The binder covers a patch formed by two helices and nearby loops on a DUF211 domain-containing protein from unclassified Candidatus Bathyarchaeota. Acidic side chains lie among aromatic and aliphatic ones on this surface. The binder is a nanobody, and residues are numbered sequentially along each chain, not by an antibody scheme. Nothing here is measured: the structures and all changes in binding are computed.

Target sequence: MTEEYEEGEAVITRVVIDVMKPRELPLIDLASALCLVDGVDEVHIIVSEVDVKTETMKITVAGNSIDCDELYKTLEDYGCALRSTDEVVAVRK

Starting nanobody: QVQLVETGGGLVQPGGSLRLSCTASGFTLEDYSMTWYRQAPGKQRELVAVIASSGDYTNYTDSVRGRFTISRDNTKNMVYLQMNSLKPEDTAVYYCNVVSKNSWGQGTQVTVSS

Computed backbone of the complex, before any changes:
Amino acid sequence: MTEEYEEGEAVITRVVIDVMKPRELPLIDLASALCLVDGVDEVHIIVSEVDVKTETMKITVAGNSIDCDELYKTLEDYGCALRSTDEVVAVRK
Amino acid sequence: QVQLVETGGGLVQPGGSLRLSCTASGFTLEDYSMTWYRQAPGKQRELVAVIASSGDYTNYTDSVRGRFTISRDNTKNMVYLQMNSLKPEDTAVYYCNVVSKNSWGQGTQVTVSS
């Protein structure tokens, strides 16, 4: 018997990441771009450290079935570097 | 309604150059960061370049870095993409878009072939 799991899938509803952003990229632009990622409902950014060239920040992304691949690609496309993923919430749907 | 119209595409030989233009209407471009995307047949749309509303920050996908330059002229409500040293793999339909929006026009075809 082939085992199939048709009714439940694990989906991501919250991700907390540590990110370095280029100093010149407006914070509002990044927040807006991340908010348009499929499955994202809310983006909250706290800037923790500012350097000559970069800003280090904690980004909390909340939503329903967040497209994490698109999220990370968006960061990369805007010139940001993902330093770590600090928190993930997954739920069964 | 917000409209973005892309122009300047065409057929060009490898190593050639093209300058794409994006004309905005229905809103003031000055307040918005802008992007260029491209989509080749059978492929997903990919970001090519981004320019901040102030014009003091740009970023490019790796495959075009050093060859393409995004710029803006807020007095004309326009965004540009200067494409130099074109390669066959740059063949695609090119679209401009507003960072905070997800609406797409017809785009402009760029074809690089011998």
């Amino acid at each position: 018997m082939t085992e199939e799991y048709e009714e439940g899938e694990a989906v991501i509803t919250r991700v907390v990441i540590d990110v370095m952003k280029p100093r010149e990229l407006p914070l509002i632009d990044l927040a807006s771009a991340l908010c348009l990622v499929d499955g994202v409902d809310e983006v909250h950014i706290i800037v923790s450290e500012v350097d000559v060239k970069t800003e280090t920040m904690k980004i909390t992304v909340a939503g329903n079935s967040i497209d994490c691949d698109e999220l990370y690609k968006t960061l990369e496309d805007y010139g940001c570097a993902l330093r770590s993923t600090d928190e993930v919430v997954a739920v069964r749907k | 309604q917000v409209q973005l119209v892309e122009t300047g595409g065409g057929l060009v030989q490898p190593g050639g150059s093209l300058r794409l233009s994006c004309t905005a209407s229905g809103f003031t471009l000055e307040d918005y960061s802008m992007t260029w995307y491209r989509q080749a047949p059978g492929k997903q749309r990919e970001l090519v370049a981004v320019i901040a509303s102030s014009g003091d920050y740009t970023n490019y996908t790796d495959s075009v870095r050093g060859r393409f330059t995004i710029s803006r002229d807020n007095t004309k409500n326009m965004v540009y993409l200067q494409m130099n040293s074109l390669k066959p793999e740059d063949t695609a339909v090119y679209y401009c878009n507003v960072v905070s929006k997800n609406s797409w026009g017809q785009g402009t075809q760029v074809t690089v072939s011998s």

Each trial is compared with the parent sequence, meaning the best design up to that point.

## Trial 1: position 33

Problem: The binder's Ser33, in CDR1, hydrogen-bonds to Asp29 on a target helix. What does glutamate in place of Ser33 do?

Solution: Predicted affinity decreases sharply, and the parent sequence stays. No reliable complex emerges. Glutamate is longer than serine and would probably bring its negative charge close to that of Asp29.

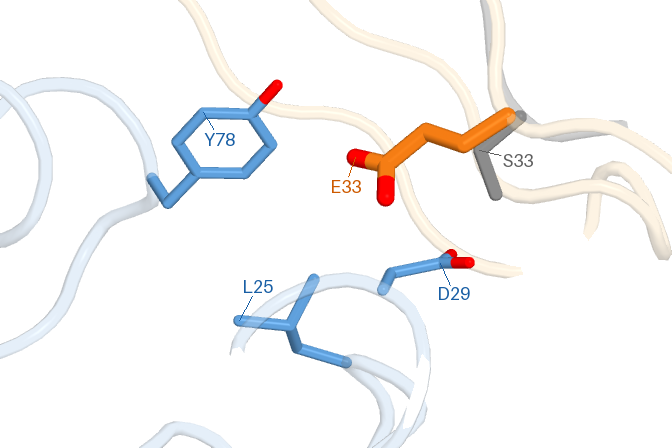
Glutamate (new, orange) in place of Ser33 (old, gray), overlaid on the parent's pose, with target residues Leu25, Asp29 and Tyr78 in blue. Here and below, any dashes link polar atoms that lie close in one sampled model; the text counts only contacts that most of the models share.

## Trial 2: position 33

Problem: How does arginine in place of Ser33 fare opposite the same target aspartate?

Solution: This variant is expected to be a much weaker binder and is dropped. Its docking is uncertain. Since both charges fail, side-chain length seems to matter more here than the chance of a salt bridge.

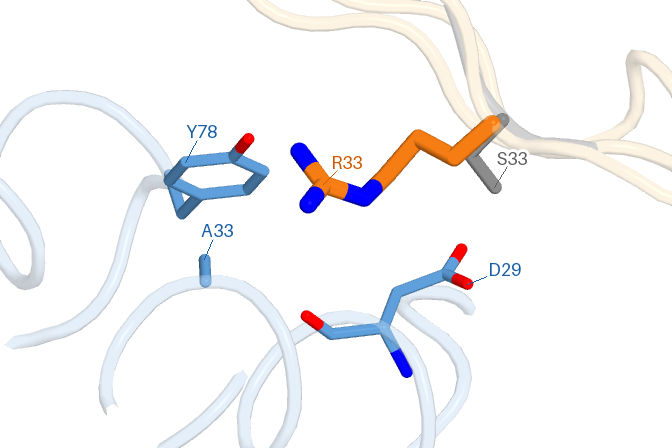
Arginine in place of Ser33, overlaid on the parent's pose near target Asp29, Ala33 and Tyr78.

## Trial 3: position 52

Problem: The binder's Ala52, in CDR2, just grazes Pro26 in a target loop. What follows from leucine in place of Ala52?

Solution: A large decrease in predicted affinity rules it out. The model finds no convincing placement for the binder, perhaps because leucine's forked end fits poorly against the loop.

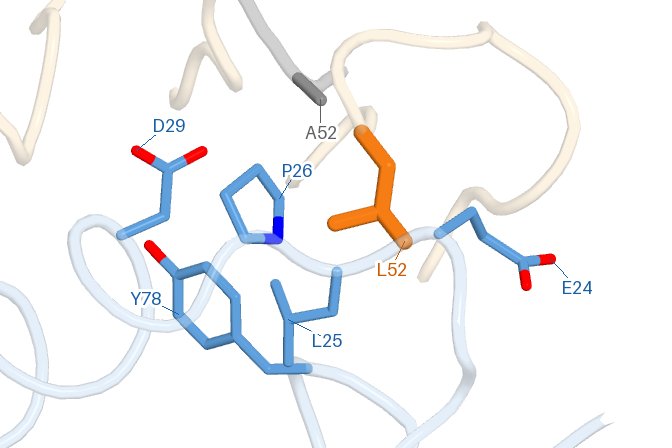
Leucine in place of Ala52, with target Glu24, Leu25 and Pro26.

## Trial 4: position 33

Problem: With serine still hydrogen-bonding to the target's Asp29, what is the effect of threonine in place of Ser33?

Solution: Predicted affinity increases, and Thr33 enters the parent sequence. Threonine keeps the hydrogen bond and also packs against Asp29. Its extra methyl group likely fills a little space while the hydroxyl stays within reach of the carboxylate.

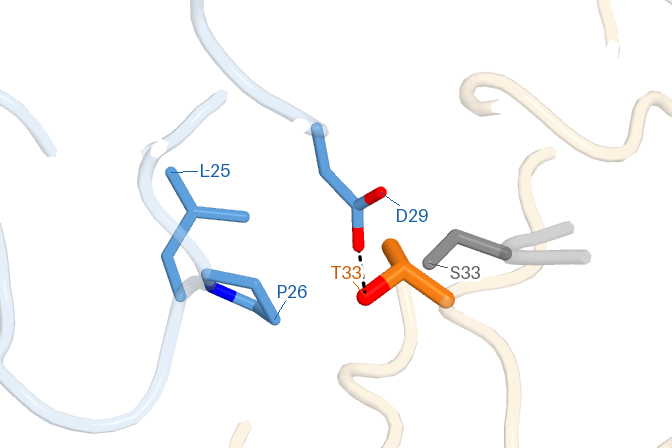
Threonine in place of Ser33, with target Leu25, Pro26 and Asp29.

## Trial 5: position 59

Problem: The binder's Asn59, in CDR2, hydrogen-bonds to the backbone of target Glu76 and Asp77 and rests on Tyr78. How does tyrosine in place of Asn59 compare?

Solution: The expected result is a far weaker binder, so Asn59 stays. No dependable binding mode is found. A bulky ring probably cannot reproduce the short amide's close approach to the target backbone.

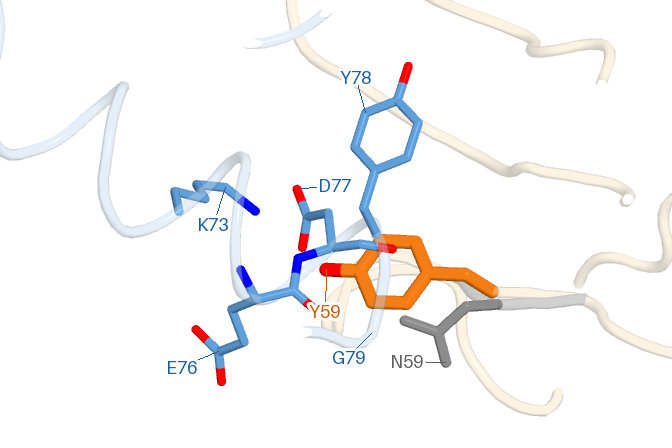
Tyrosine in place of Asn59, overlaid on the parent's pose near target Glu76, Asp77 and Tyr78.

## Trial 6: position 35

Problem: The binder's Thr35, in CDR1, packs against the target's Tyr78. What happens with alanine in place of Thr35?

Solution: Predicted affinity increases greatly, and Ala35 is carried forward. Alanine makes only faint contact with Tyr78. Elsewhere, the binder's Glu46 gains a salt bridge to target Lys73, while its Val99 loses contact with target Ser32 and Ala33. The smaller side chain may let the nanobody settle differently around Tyr78.

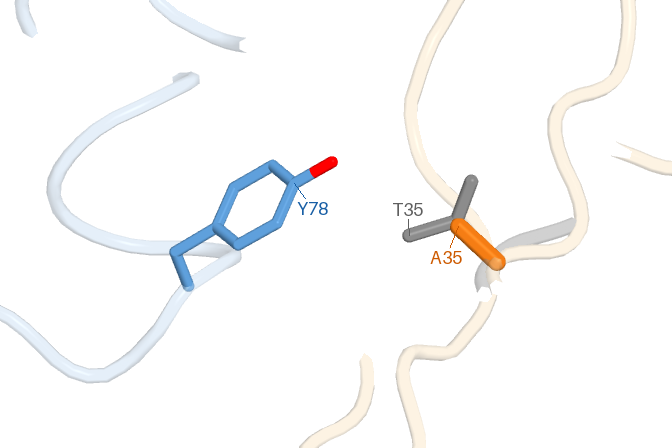
Alanine in place of Thr35, with target Tyr78.

## Trial 7: position 59

Problem: The binder's Asn59 now hydrogen-bonds to the backbone of target Asp77 and still lies against Tyr78. What does arginine in place of Asn59 bring?

Solution: Predicted affinity decreases, and the substitution is set aside. Arginine bonds to the Glu76 backbone instead and packs on Tyr78 and Gly79. The binder's Thr33 stops packing on Asp29, and the Glu46 salt bridge disappears. Like tyrosine, arginine may be too large to leave the rest of the interface undisturbed.

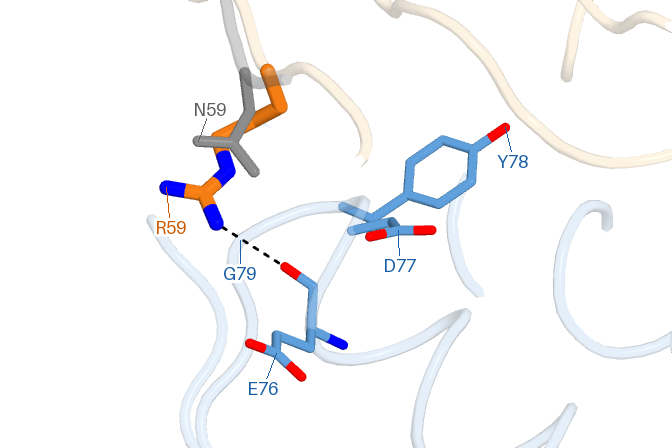
Arginine in place of Asn59, with target Glu76, Asp77, Tyr78 and Gly79.

## Trial 8: position 52

Problem: In the current parent sequence, Ala52 lightly brushes the target's Glu24. How does isoleucine in place of Ala52 perform?

Solution: The variant is expected to be a stronger binder and becomes the parent sequence. Ile52 packs against Glu24. Isoleucine branches nearer the backbone than leucine, which may suit this space, although leucine was tried in an earlier background.

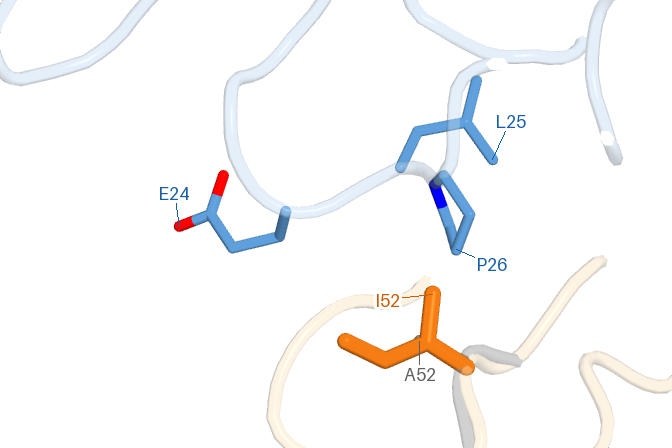
Isoleucine in place of Ala52, with target Glu24, Leu25 and Pro26.

## Trial 9: position 102

Problem: The binder's Asn102, in CDR3, makes marginal contact with Leu36 on a target helix. What comes of tyrosine in place of Asn102?

Solution: A weaker binder is predicted, so Asn102 remains. The ring does pack on Leu36, ordinarily a favorable pairing, and the contacts do not explain the loss.

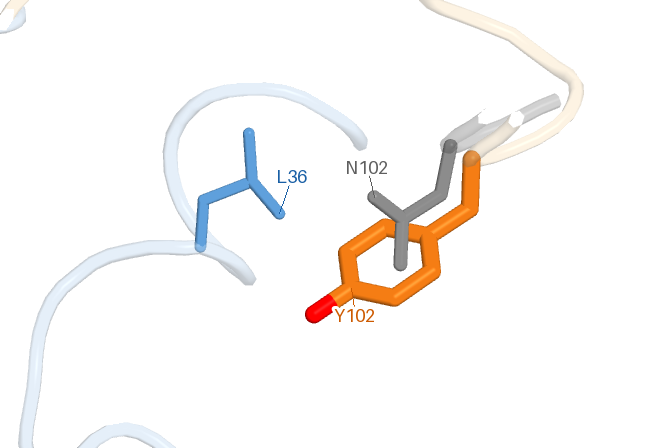
Tyrosine in place of Asn102, with target Leu36.

## Trial 10: position 57

Problem: The binder's Tyr57, in CDR2, packs on target Pro22 and Glu24 and hydrogen-bonds to the backbone of Tyr78. What does glycine in place of Tyr57 do?

Solution: Predicted affinity decreases steeply, and tyrosine is retained. The complex can no longer be modelled with confidence, probably because glycine has no side chain to bridge these two parts of the target.

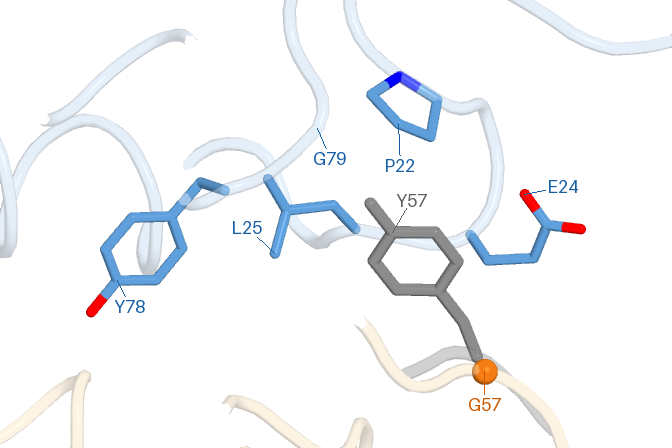
Glycine in place of Tyr57, overlaid on the parent's pose near target Pro22, Glu24 and Tyr78.

## Trial 11: position 99

Problem: The binder's Val99, in CDR3, now sits against the target's Asp29. How does leucine in place of Val99 fare?

Solution: It is expected to make a much weaker binder and is not kept. Leucine packs on Tyr78 instead of Asp29, suggesting that the longer side chain cannot be housed in the original arrangement.

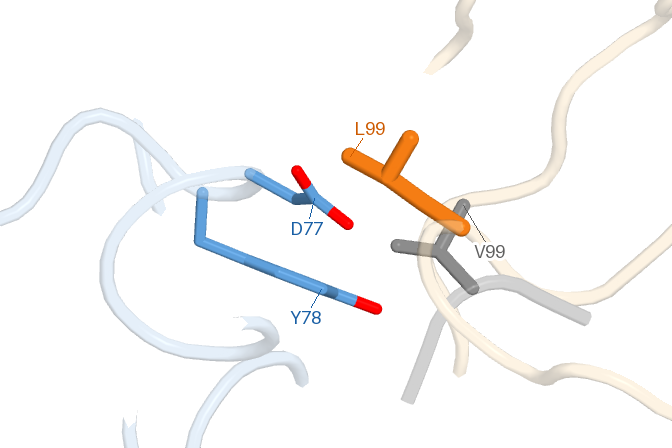
Leucine in place of Val99, with the parent overlaid on the new pose near target Asp77 and Tyr78.

## Trial 12: position 99

Problem: Starting again from valine against the target's Asp29, what changes with isoleucine in place of Val99?

Solution: The decrease in predicted affinity is large, and Val99 stays. Isoleucine keeps the Asp29 contact and adds target Ser32, Ala33 and Tyr78. These contacts alone do not account for the result, but one extra carbon may crowd the site.

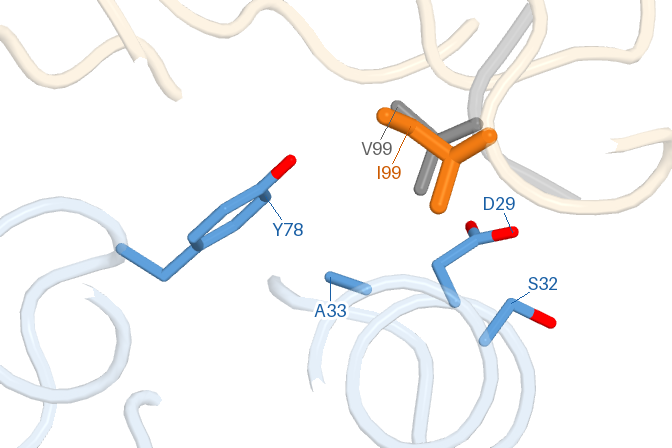
Isoleucine in place of Val99, with target Asp29, Ser32, Ala33 and Tyr78.

## Trial 13: position 99

Problem: At that same contact with the target's Asp29, what is the effect of aspartate in place of Val99?

Solution: A far weaker binder is expected, leaving the parent sequence unchanged. The two aspartates lie close together and likely repel. The binder's Asn59 gains a bond to the Glu76 backbone and its Ser100 packs on target Ser32 and Ala33, but the Glu46 salt bridge to Lys73 is lost.

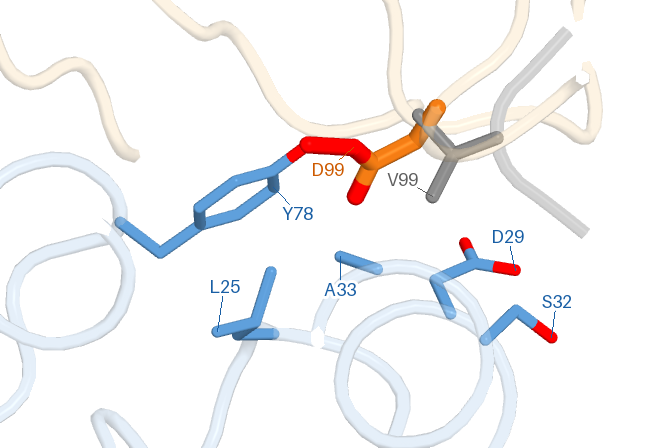
Aspartate in place of Val99, with target Asp29, Ser32, Ala33 and Tyr78.

## Trial 14: position 52

Problem: The binder's Ile52 packs against the target's Glu24. What follows from arginine in place of Ile52?

Solution: Predicted affinity decreases markedly, so isoleucine is kept. No trustworthy structure of the complex results. Despite the acidic neighbor, this site seems to prefer a compact nonpolar shape to a long, charged chain.

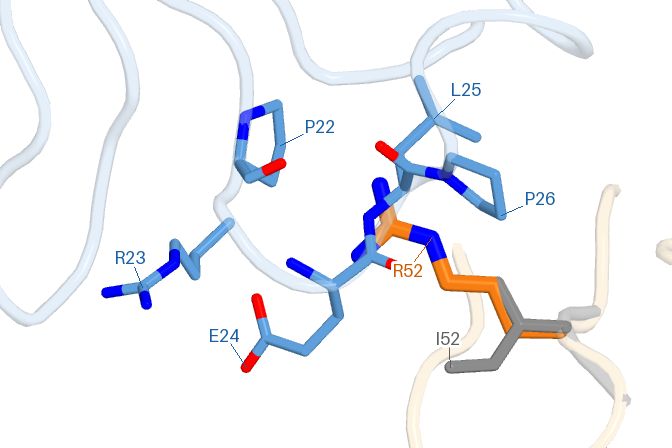
Arginine in place of Ile52, overlaid on the parent's pose near target Arg23, Glu24 and Pro26.

## Trial 15: position 57

Problem: The binder's Tyr57 still links target Pro22 and Glu24 with the Tyr78 backbone. How does glutamate in place of Tyr57 compare?

Solution: This variant, expected to bind much more weakly, is discarded. Its position on the target is unresolved. Like glycine, glutamate lacks the ring and hydroxyl that probably anchor CDR2, and it may also repel Glu24.

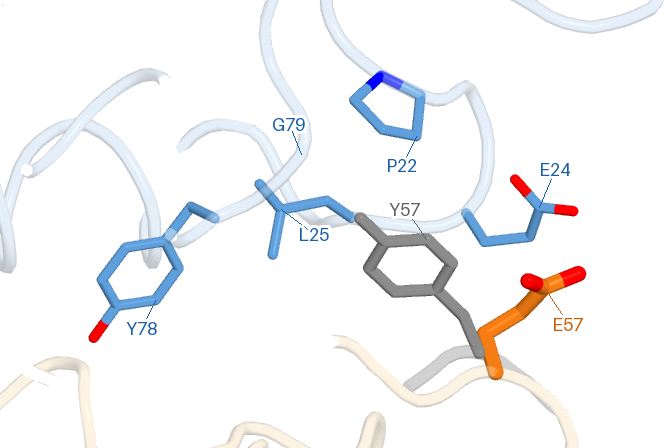
Glutamate in place of Tyr57, overlaid on the parent's pose near target Pro22, Glu24 and Tyr78.

## Trial 16: position 100

Problem: The binder's Ser100, in CDR3, hydrogen-bonds through its backbone to the target's Asp29. What happens with tyrosine in place of Ser100?

Solution: Predicted affinity decreases heavily, and Ser100 remains. The model settles on no credible arrangement. A backbone bond could in principle survive the substitution, so the ring may instead crowd the helix or reshape CDR3.

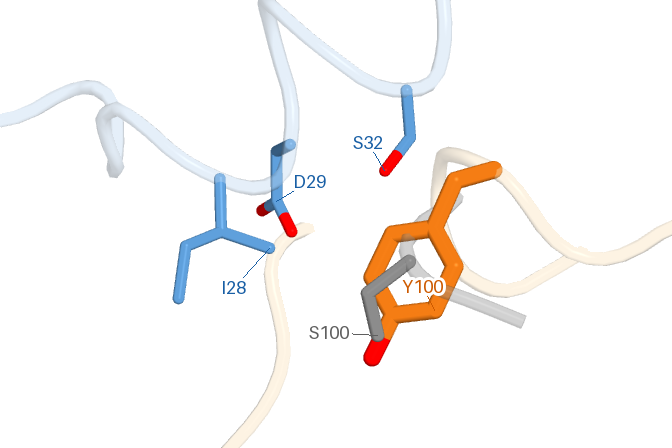
Tyrosine in place of Ser100, with target Ile28, Asp29 and Ser32.

## The final design

The best design overall comes from trial 8 and carries Thr33, Ala35 and Ile52. It is expected to be a much stronger binder than the starting nanobody, and its interface is modelled with confidence.

Final nanobody: QVQLVETGGGLVQPGGSLRLSCTASGFTLEDYTMAWYRQAPGKQRELVAVIISSGDYTNYTDSVRGRFTISRDNTKNMVYLQMNSLKPEDTAVYYCNVVSKNSWGQGTQVTVSS

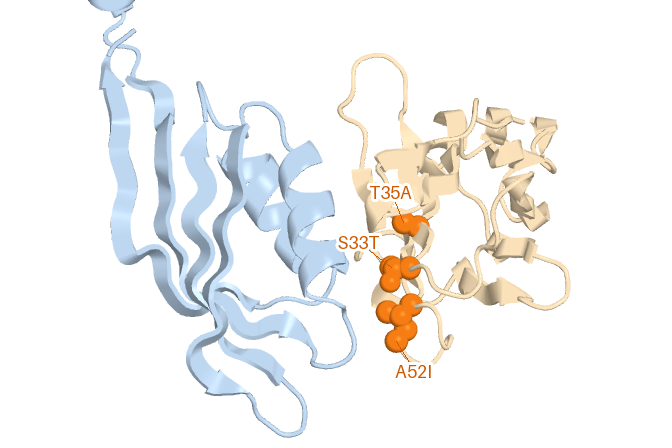
The final complex, with the target in pale blue, the binder in pale orange and the side chains that differ from the start as orange spheres.

## What this target wants

The modelled interface centers on the target's Asp29 and Tyr78. Around Asp29, the predictions favor small, uncharged binder residues: threonine at 33 for its hydrogen bond and packing, valine at 99, and serine at 100. Around Tyr78, they favor alanine at 35, asparagine at 59 to meet the nearby backbone, and tyrosine at 57 to reach across to Pro22 and Glu24. Against Glu24, isoleucine is the best residue tried at 52.

The binder's framework also contributes, although no trial varies it. Tyr37 and Leu47 join CDR2's Val50 at the target's Tyr78, and Trp104 covers Leu36. Glu46 pairs with Lys73, while Gln44 and Thr61 add hydrogen bonds.

The predictions argue against glutamate at 33 or 57 and aspartate at 99, all near target acids. Opposite charge is no remedy, since arginine lowers predicted affinity at 33, 52 and 59. They also disfavor removing the Tyr57 side chain, placing leucine at 52, enlarging Val99, or adding tyrosine at 59, 100 or 102. On this surface, they favor a close fit over added bulk or charge.